# A nanobody interface on fungal translationally-controlled tumor protein homolog

The binder covers a patch of β-strands on the fungal translationally-controlled tumor protein homolog, together with nearby loops and a short helical segment. This surface mixes charged side chains with aromatic and aliphatic ones. Every structure and binding outcome described here is computed rather than measured.

Target sequence: MLIYKDILTGDEIISDSYNLKEIDGVVYEADCTKITVGGESFDTGANASAEEQEEGAEDSAETKIDVVYSFRLNETGFDKKGYLTYLKGYMKAVKDGLKKKGADEATIKDFETKASGYAKKIISNFKDYEFFTGESMNPDGMIVLLNYREDGVTPYVTVWKHGLEEMKV

Starting nanobody (VHH): QVQLQESGGGLVQAGGSLRLSCAASGNTSILRRMGWYRQAPGKEREFVAAIGESGKPNYADSVKGRFTISRDNAKNTVYLQMNSLKPEDTAVYYCASGALRYWGQGTQVTVSS

Structure prediction before any mutation:
């Protein structure tokens, strides 16, 4: 199992248990599922009884988006100007990370071109995105984007490919 | 933090109409997409309708043509106009943020035959 970590913060962002689709050579998009939390009964014993009871749980279950819950992503807000300012700093930090890993000038320029192109898509649809920090809430780290597919019910996240590093677990 | 408060539920005869409201308060600047979900007894919570900050709506197939979602961004309020109600629409209706992090307490809708 691979965990994808933010190269800037070390936060765990997503895993290869998700179907990560590379888009425009610069991001991964991954469809998410809605999960029920607090209404499930789990038996931790080997010989489960015929009846399982939820210990200490609330009376009502809550529906959550799996990646947001599992990786403890934290909702944050931006206006368009604030996001663009953040993104300039973030892209510079990712570029510097690529240089430290020995990426050549052609690779850096390719990243810059593709990232700029995808950023225009984000800005054109800015009102459709919701924004998340990693678990640390570090404002300088990756901001994970959430949107819905055209069906209106399938949530998906977008993460910057070059801002991630793999951790085999 | 964000608080969501539903209102407008009640008892109505089949074929009737109700209008639900969801008022958001607190740190509402993080709210973009808002939605309605419902849960009948013994069933899982299911999607009904959602609306983005732009006003673009989405509907579950079971409610298309009968329900209309709208929003007033100045009032941080989302509305669900429910027409041609059926007994199958009986449920607790919940308002939720698009990330599903914030939920209201629910409002009961009961449609009698």
């Amino acid at each position: 199992m691979l965990i994808y970590k933010d190269i800037l913060t070390g936060d765990e962002i997503i895993s290869d248990s998700y179907n990560l689709k590379e888009i425009d050579g610069v991001v991964y998009e991954a469809d998410c599922t809605k999960i029920t939390v607090g209404g499930e009964s789990f038996d931790t014993g080997a010989n489960a009884s015929a009846e399982e009871q939820e210990e200490g749980a609330e009376d009502s279950a809550e529906t959550k988006i799996d990646v947001v819950y599992s990786f403890r992503l934290n909702e944050t807000g931006f206006d368009k100007k604030g996001y663009l300012t953040y993104l300039k700093g973030y892209m510079k930090a990712v570029k510097d990370g690529l240089k430290k890993k020995g990426a050549d000038e052609a690779t850096i320029k390719d990243f810059e071109t593709k990232a700029s192109g995808y950023a225009k898509k984000i800005i054109s649809n800015f009102k459709d995105y919701e924004f998340f920090t990693g678990e640390s809430m570090n404002p300088d780290g990756m901001i994970v984007l959430l949107n819905y597919r055209e069906d209106g019910v399938t949530p998906y996240v977008t993460v910057w490919k070059h801002g991630l590093e793999e951790m085999k677990v | 933090q964000v608080q969501l408060q539903e209102s407008g539920g009640g008892l109505v005869q089949a074929g009737g109409s109700l209008r639900l409201s969801c008022a958001a308060s607190g740190n509402t600047s993080i709210l973009r997409r808002m939605g309605w979900y419902r849960q009948a007894p013994g069933k899982e919570r299911e999607f009904v309708a959602a609306i983005g900050e732009s006003g673009k709506p989405n509907y579950a197939d079971s409610v298309k043509g009968r329900f209309t979602i709208s929003r007033d961004n100045a009032k941080n309020t989302v509305y669900l106009q429910m027409n041609s109600l059926k007994p199958e629409d009986t449920a607790v209706y919940y308002c939720a943020s698009g990330a599903l992090r914030y939920w209201g307490q629910g409002t009961q809708v009961t449609v009698s035959s």

Residues are numbered sequentially along each chain, not by an antibody scheme. Each trial makes substitutions in the parent, the best binder so far, and is compared with it.

## CDR2 and CDR3 against the target's loops and helix

Trial 1 combines Asn58 to Gln in CDR2 with Ala99 to Ser in CDR3, giving a predicted gain. Gln58 keeps the contact with target Gly152 and, being one methylene longer, reaches a hydrogen bond with the backbone of target Arg149. Ser99 stays against target Phe132 and exchanges a backbone hydrogen bond to target Glu130 for a bond to target Glu75. Elsewhere, binder Phe47 meets target Gly152 and binder Ser54 bonds to target Asp128, while binder Tyr37 loses its bond to target Lys34. Both substitutions are carried forward, though this trial cannot separate their effects.

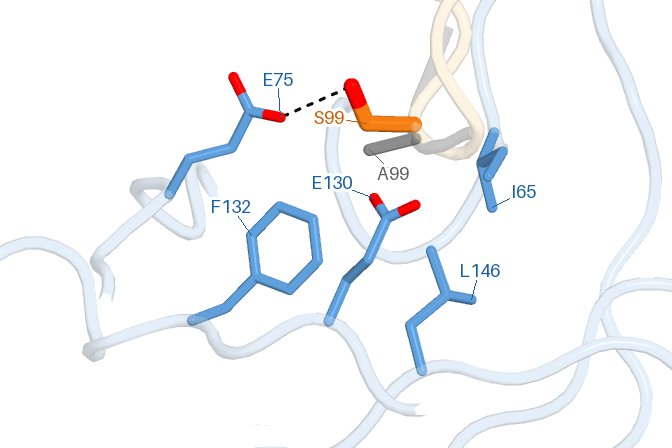
Ala99 to Ser beside target Glu75, Glu130 and Phe132, with the old side chain gray, the new one orange and target residues blue. Here and below, any dashes link polar atoms that lie close in one sampled model; the discussion ignores those that don't recur across predictions.

Trial 2 pairs Ser54 to Thr in CDR2 with Arg101 to Lys in CDR3, and ranks far lower. In the parent, Ser54 hydrogen-bonds to target Asp128 and Arg101 forms a salt bridge with target Glu75. Their replacements only graze these partners. Both substitutions conserve chemical character but alter shape, and either could be responsible.

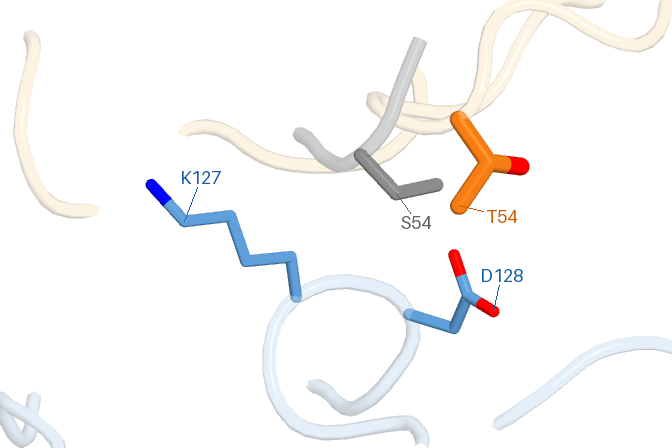
Ser54 to Thr near target Lys127 and Asp128.

In trial 3, Glu53 to Leu in CDR2 is predicted to boost binding. Both side chains rest against Lys127 in the target's helix, and binder Arg32 gains contact with target Phe131. The glutamate makes no salt bridge in the model, so leucine may be a better partner for the lysine's hydrocarbon stem. Leu53 joins the parent.

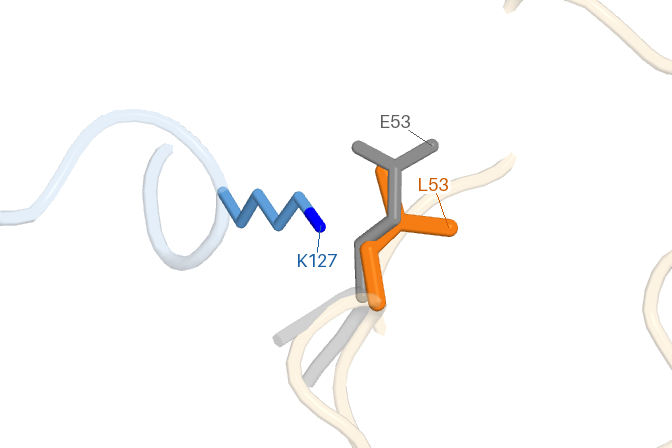
Glu53 to Leu beside target Lys127.

Ser54 to Ile, in trial 4, produces a large predicted loss. The variant cannot be placed reliably on the target, so its contacts are unknown. Isoleucine lacks the hydroxyl that serine offers target Asp128. It also shares β-branching with the threonine tried earlier, which suggests that this position has little room for a branched side chain.

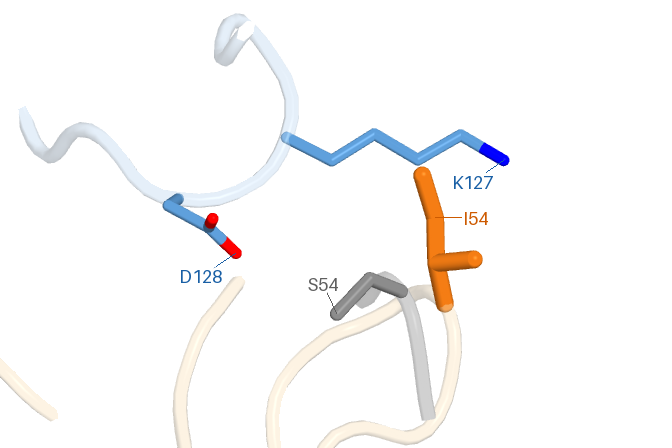
Ser54 to Ile near target Lys127 and Asp128, with the variant superimposed on the parent's pose.

## CDR3 and CDR1 on the target's strands

Trial 5 changes Ser99 to Tyr and is predicted to be strongly deleterious. The ring touches target Val68, Glu75, Phe132 and Leu146, but the hydrogen bond to Glu75 disappears and binder Leu100 leaves target Ile65. Despite its wider reach, tyrosine probably crowds the site and unseats its neighbor.

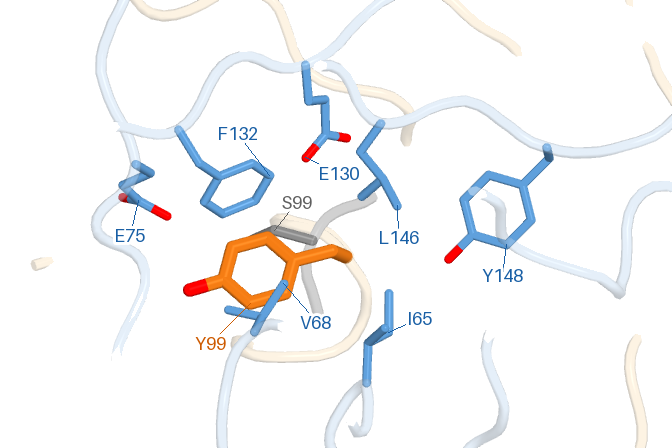
Ser99 to Tyr among target Ile65, Val68, Glu75, Phe132 and Leu146.

With Gly98 to Gln in CDR3, trial 6 is far inferior by the score. The parent's glycine hydrogen-bonds through its backbone to target Tyr148, whereas the variant has no dependable modelled placement. Glycine permits close approach and unusual backbone angles, and the loop may need either property here.

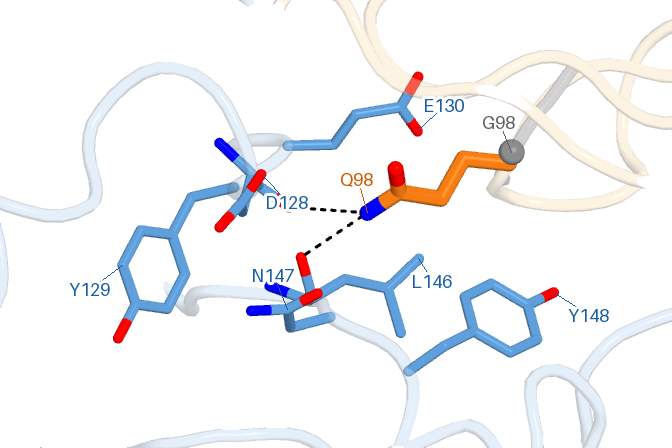
Gly98 to Gln near target Glu130, Leu146, Asn147 and Tyr148.

In trial 7, Arg32 to His in CDR1 is predicted to diminish binding sharply. Arginine hydrogen-bonds to the backbones of target Phe126 and Tyr129 and lies against target Lys127, Glu130 and Phe131. Histidine keeps the Tyr129 bond and Lys127 contact and adds a backbone bond to Glu130, but reaches neither Phe126 nor Phe131. New contacts from binder Ile30 to target Glu75 and Thr76 apparently do not compensate.

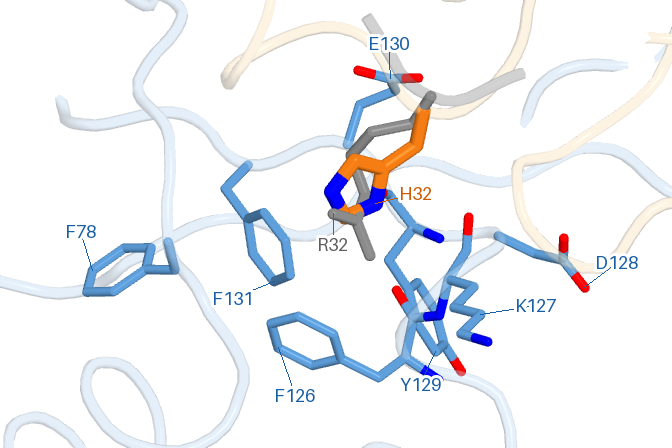
Arg32 to His beside target Phe78 and the stretch from Phe126 to Phe131.

Trial 8, Arg32 to Asn, ranks lower than the parent. Asparagine bonds to target Tyr129 and Glu130 as histidine does, and binder Ile30 gains the same contacts. Both replacements lose the bond to target Phe126, suggesting that arginine's length and guanidinium group matter. The contacts do not explain why asparagine costs less.

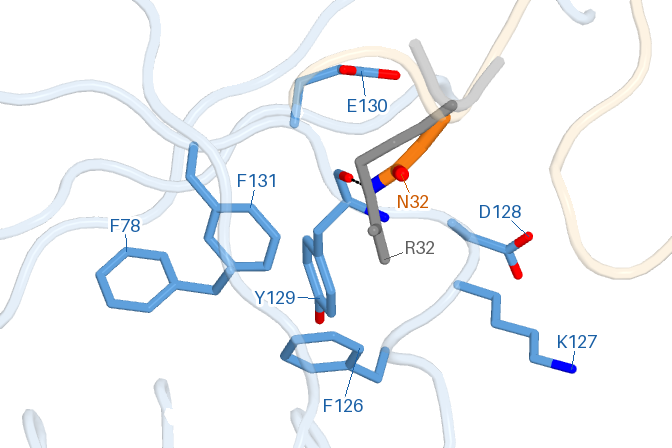
Arg32 to Asn with target Phe126, Tyr129, Glu130 and Phe131.

## CDR2 and CDR1 beside the strands

Trial 9 introduces Gly52 to Phe in CDR2, which is predicted to be beneficial. Glycine has no persistent contact with the target, while the new ring lies against target Asp128. Binder Lys56 now forms a salt bridge with that aspartate, and binder Ser54 gives up its bond to it and touches target Lys127, which binder Arg32 releases. The gain may reflect both added packing and this rearrangement. Phe52 is carried forward, so the Ser54 hydrogen bond appears dispensable in this setting.

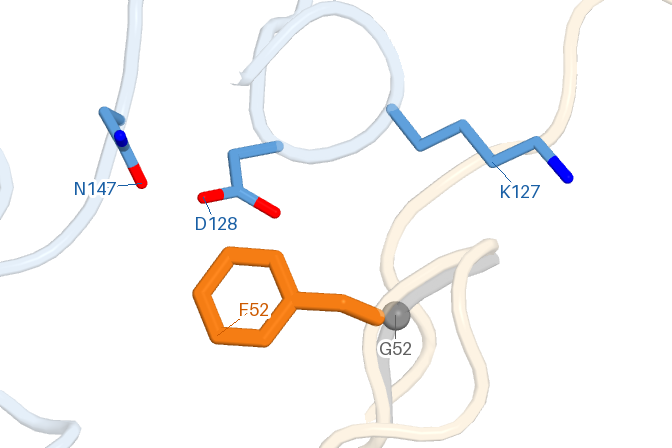
Gly52 to Phe near target Lys127, Asp128 and Asn147.

Ile30 to Phe in CDR1 leaves the ranking essentially unchanged in trial 10. Isoleucine only brushes target Glu75 and Glu130, and phenylalanine settles against target Thr76 and Gly77. These small residues probably offer a ring little hydrophobic burial. The parent keeps Ile30.

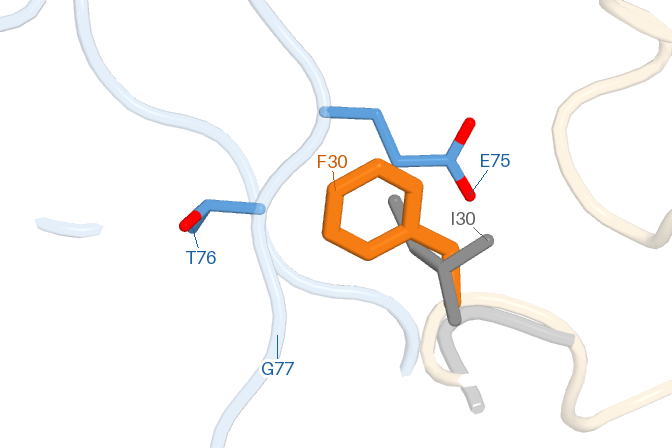
Ile30 to Phe beside target Glu75, Thr76 and Gly77.

## Around target Phe132, Tyr148 and the adjoining loop

Trial 11 reverts Ser99 to Ala and is predicted to be neutral. Alanine loses the hydrogen bond to target Glu75 but stays against target Phe132. Taken with the tyrosine result, this suggests that small size matters more here than the hydroxyl. Ser99 remains in the parent.

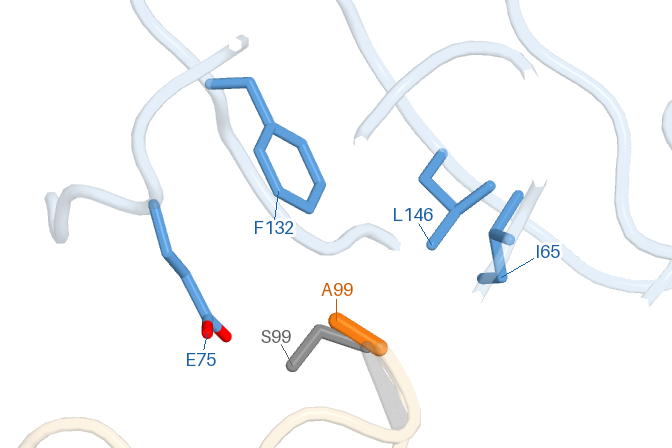
Ser99 to Ala among target Ile65, Glu75, Phe132 and Leu146.

In trial 12, Gln58 to Ser gives a predicted loss. The shorter side chain drops the bond to the backbone of target Arg149 and scarcely reaches target Gly152, with which binder Phe47 also loses contact. Binder Ser99 gains contacts with target Glu75 and Glu130, and binder Leu100 with target Thr63, without making up the difference. Glutamine's reach therefore seems useful at this loop.

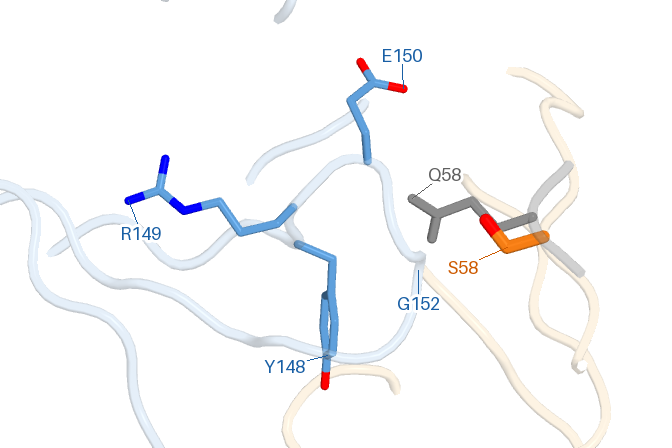
Gln58 to Ser near target Tyr148, Arg149, Glu150 and Gly152.

Trial 13 combines Gly98 to Glu with Ser99 to Ala and ranks much lower. Glu98 keeps the backbone bond to target Tyr148 and also leans on that residue. Ala99 touches target Glu75 and Phe132 and bonds through its backbone to target Glu130, while binder Trp103 leaves target Thr63. Because the alanine alone is neutral in the same parent, Glu98 is the likely cause, perhaps through its bulk or its charge near acidic target residues.

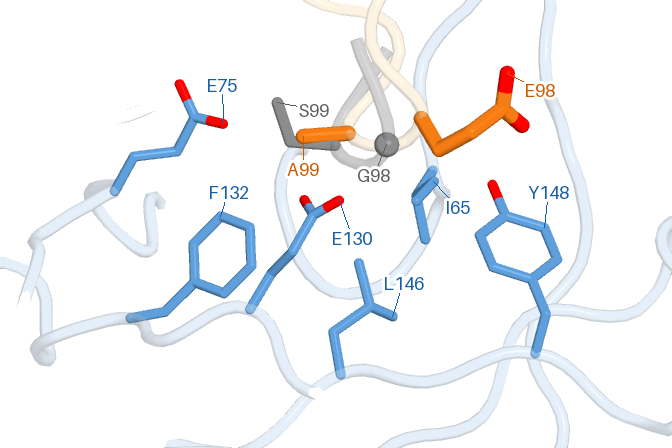
Gly98 to Glu and Ser99 to Ala with target Glu75, Glu130, Phe132 and Tyr148.

Arg33 to Val in CDR1 and Phe52 to Asn in CDR2, made together in trial 14, are predicted to diminish binding greatly. In the parent, Arg33 lies along target Tyr148, bonds to the backbone of target Gly152 and uses its own backbone to bond to target Glu130. Phe52 covers target Asp128. The smaller replacements could plausibly weaken both patches, but the modelled complex is too uncertain to show how, and neither can be blamed alone.

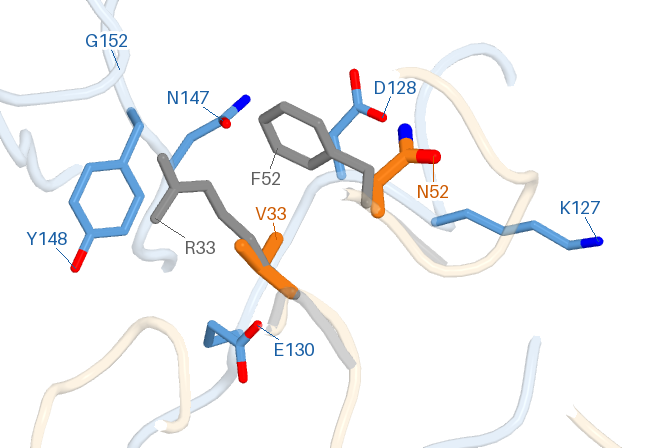
Arg33 to Val and Phe52 to Asn, superimposed on the parent's pose, near target Asp128, Glu130, Tyr148 and Gly152.

Trial 15, Gly98 to Val, brings a large predicted loss. Valine touches target Lys34, and the backbone bond to target Tyr148 is gone. Binder Ser99 shifts from target Glu75 and Phe132 to target Glu130, while binder Leu100 leaves target Lys34 and takes over the vacated contacts. Polar, acidic and hydrophobic replacements of Gly98 all fare badly, which suggests that this loop position accommodates side chains poorly.

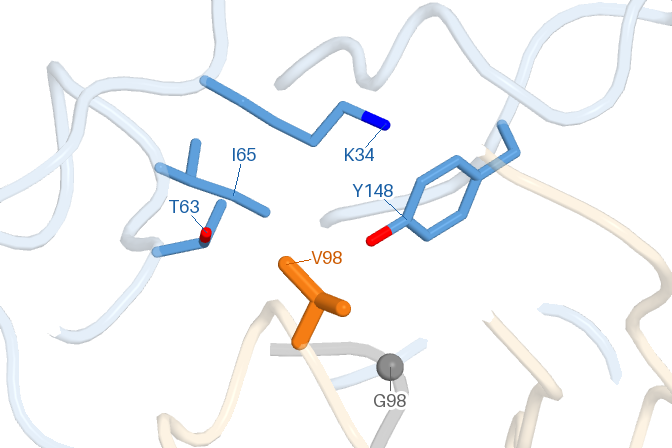
Gly98 to Val near target Lys34, Thr63, Ile65 and Tyr148, with the parent superimposed on the variant's pose.

## The interface as a whole

The best design is that of trial 9, carrying Gly52 to Phe, Glu53 to Leu, Asn58 to Gln and Ala99 to Ser. It ranks far higher than the starting nanobody, and its interface is predicted with confidence.

Final sequence: QVQLQESGGGLVQAGGSLRLSCAASGNTSILRRMGWYRQAPGKEREFVAAIFLSGKPQYADSVKGRFTISRDNAKNTVYLQMNSLKPEDTAVYYCASGSLRYWGQGTQVTVSS

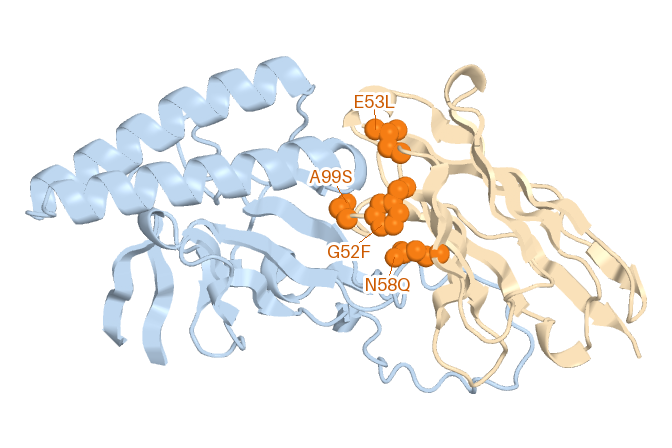
The final complex, with the target pale blue, the binder pale orange and side chains that differ from the start as orange spheres.

The predictions favor a binder that reaches the target's backbone with long polar side chains: Arg32 to target Phe126 and Tyr129, and Gln58 to target Arg149. Binder Arg33 plays a similar role at target Gly152, though it is not tested alone. Against target Lys127 and Asp128, they favor the binder's hydrophobic Phe52 and Leu53 beside a small Ser54, with Lys56 supplying a salt bridge. On the strands, they favor glycine at binder position 98 and serine or alanine at 99. Binder Leu100 and the framework residues Phe47 and Trp103 add packing whose importance is untested, while position 30 accepts isoleucine or phenylalanine.

The changes predicted to be worth avoiding are shorter side chains at binder positions 32 and 58, β-branching at 54, a bulky ring at 99 and replacement of Gly98.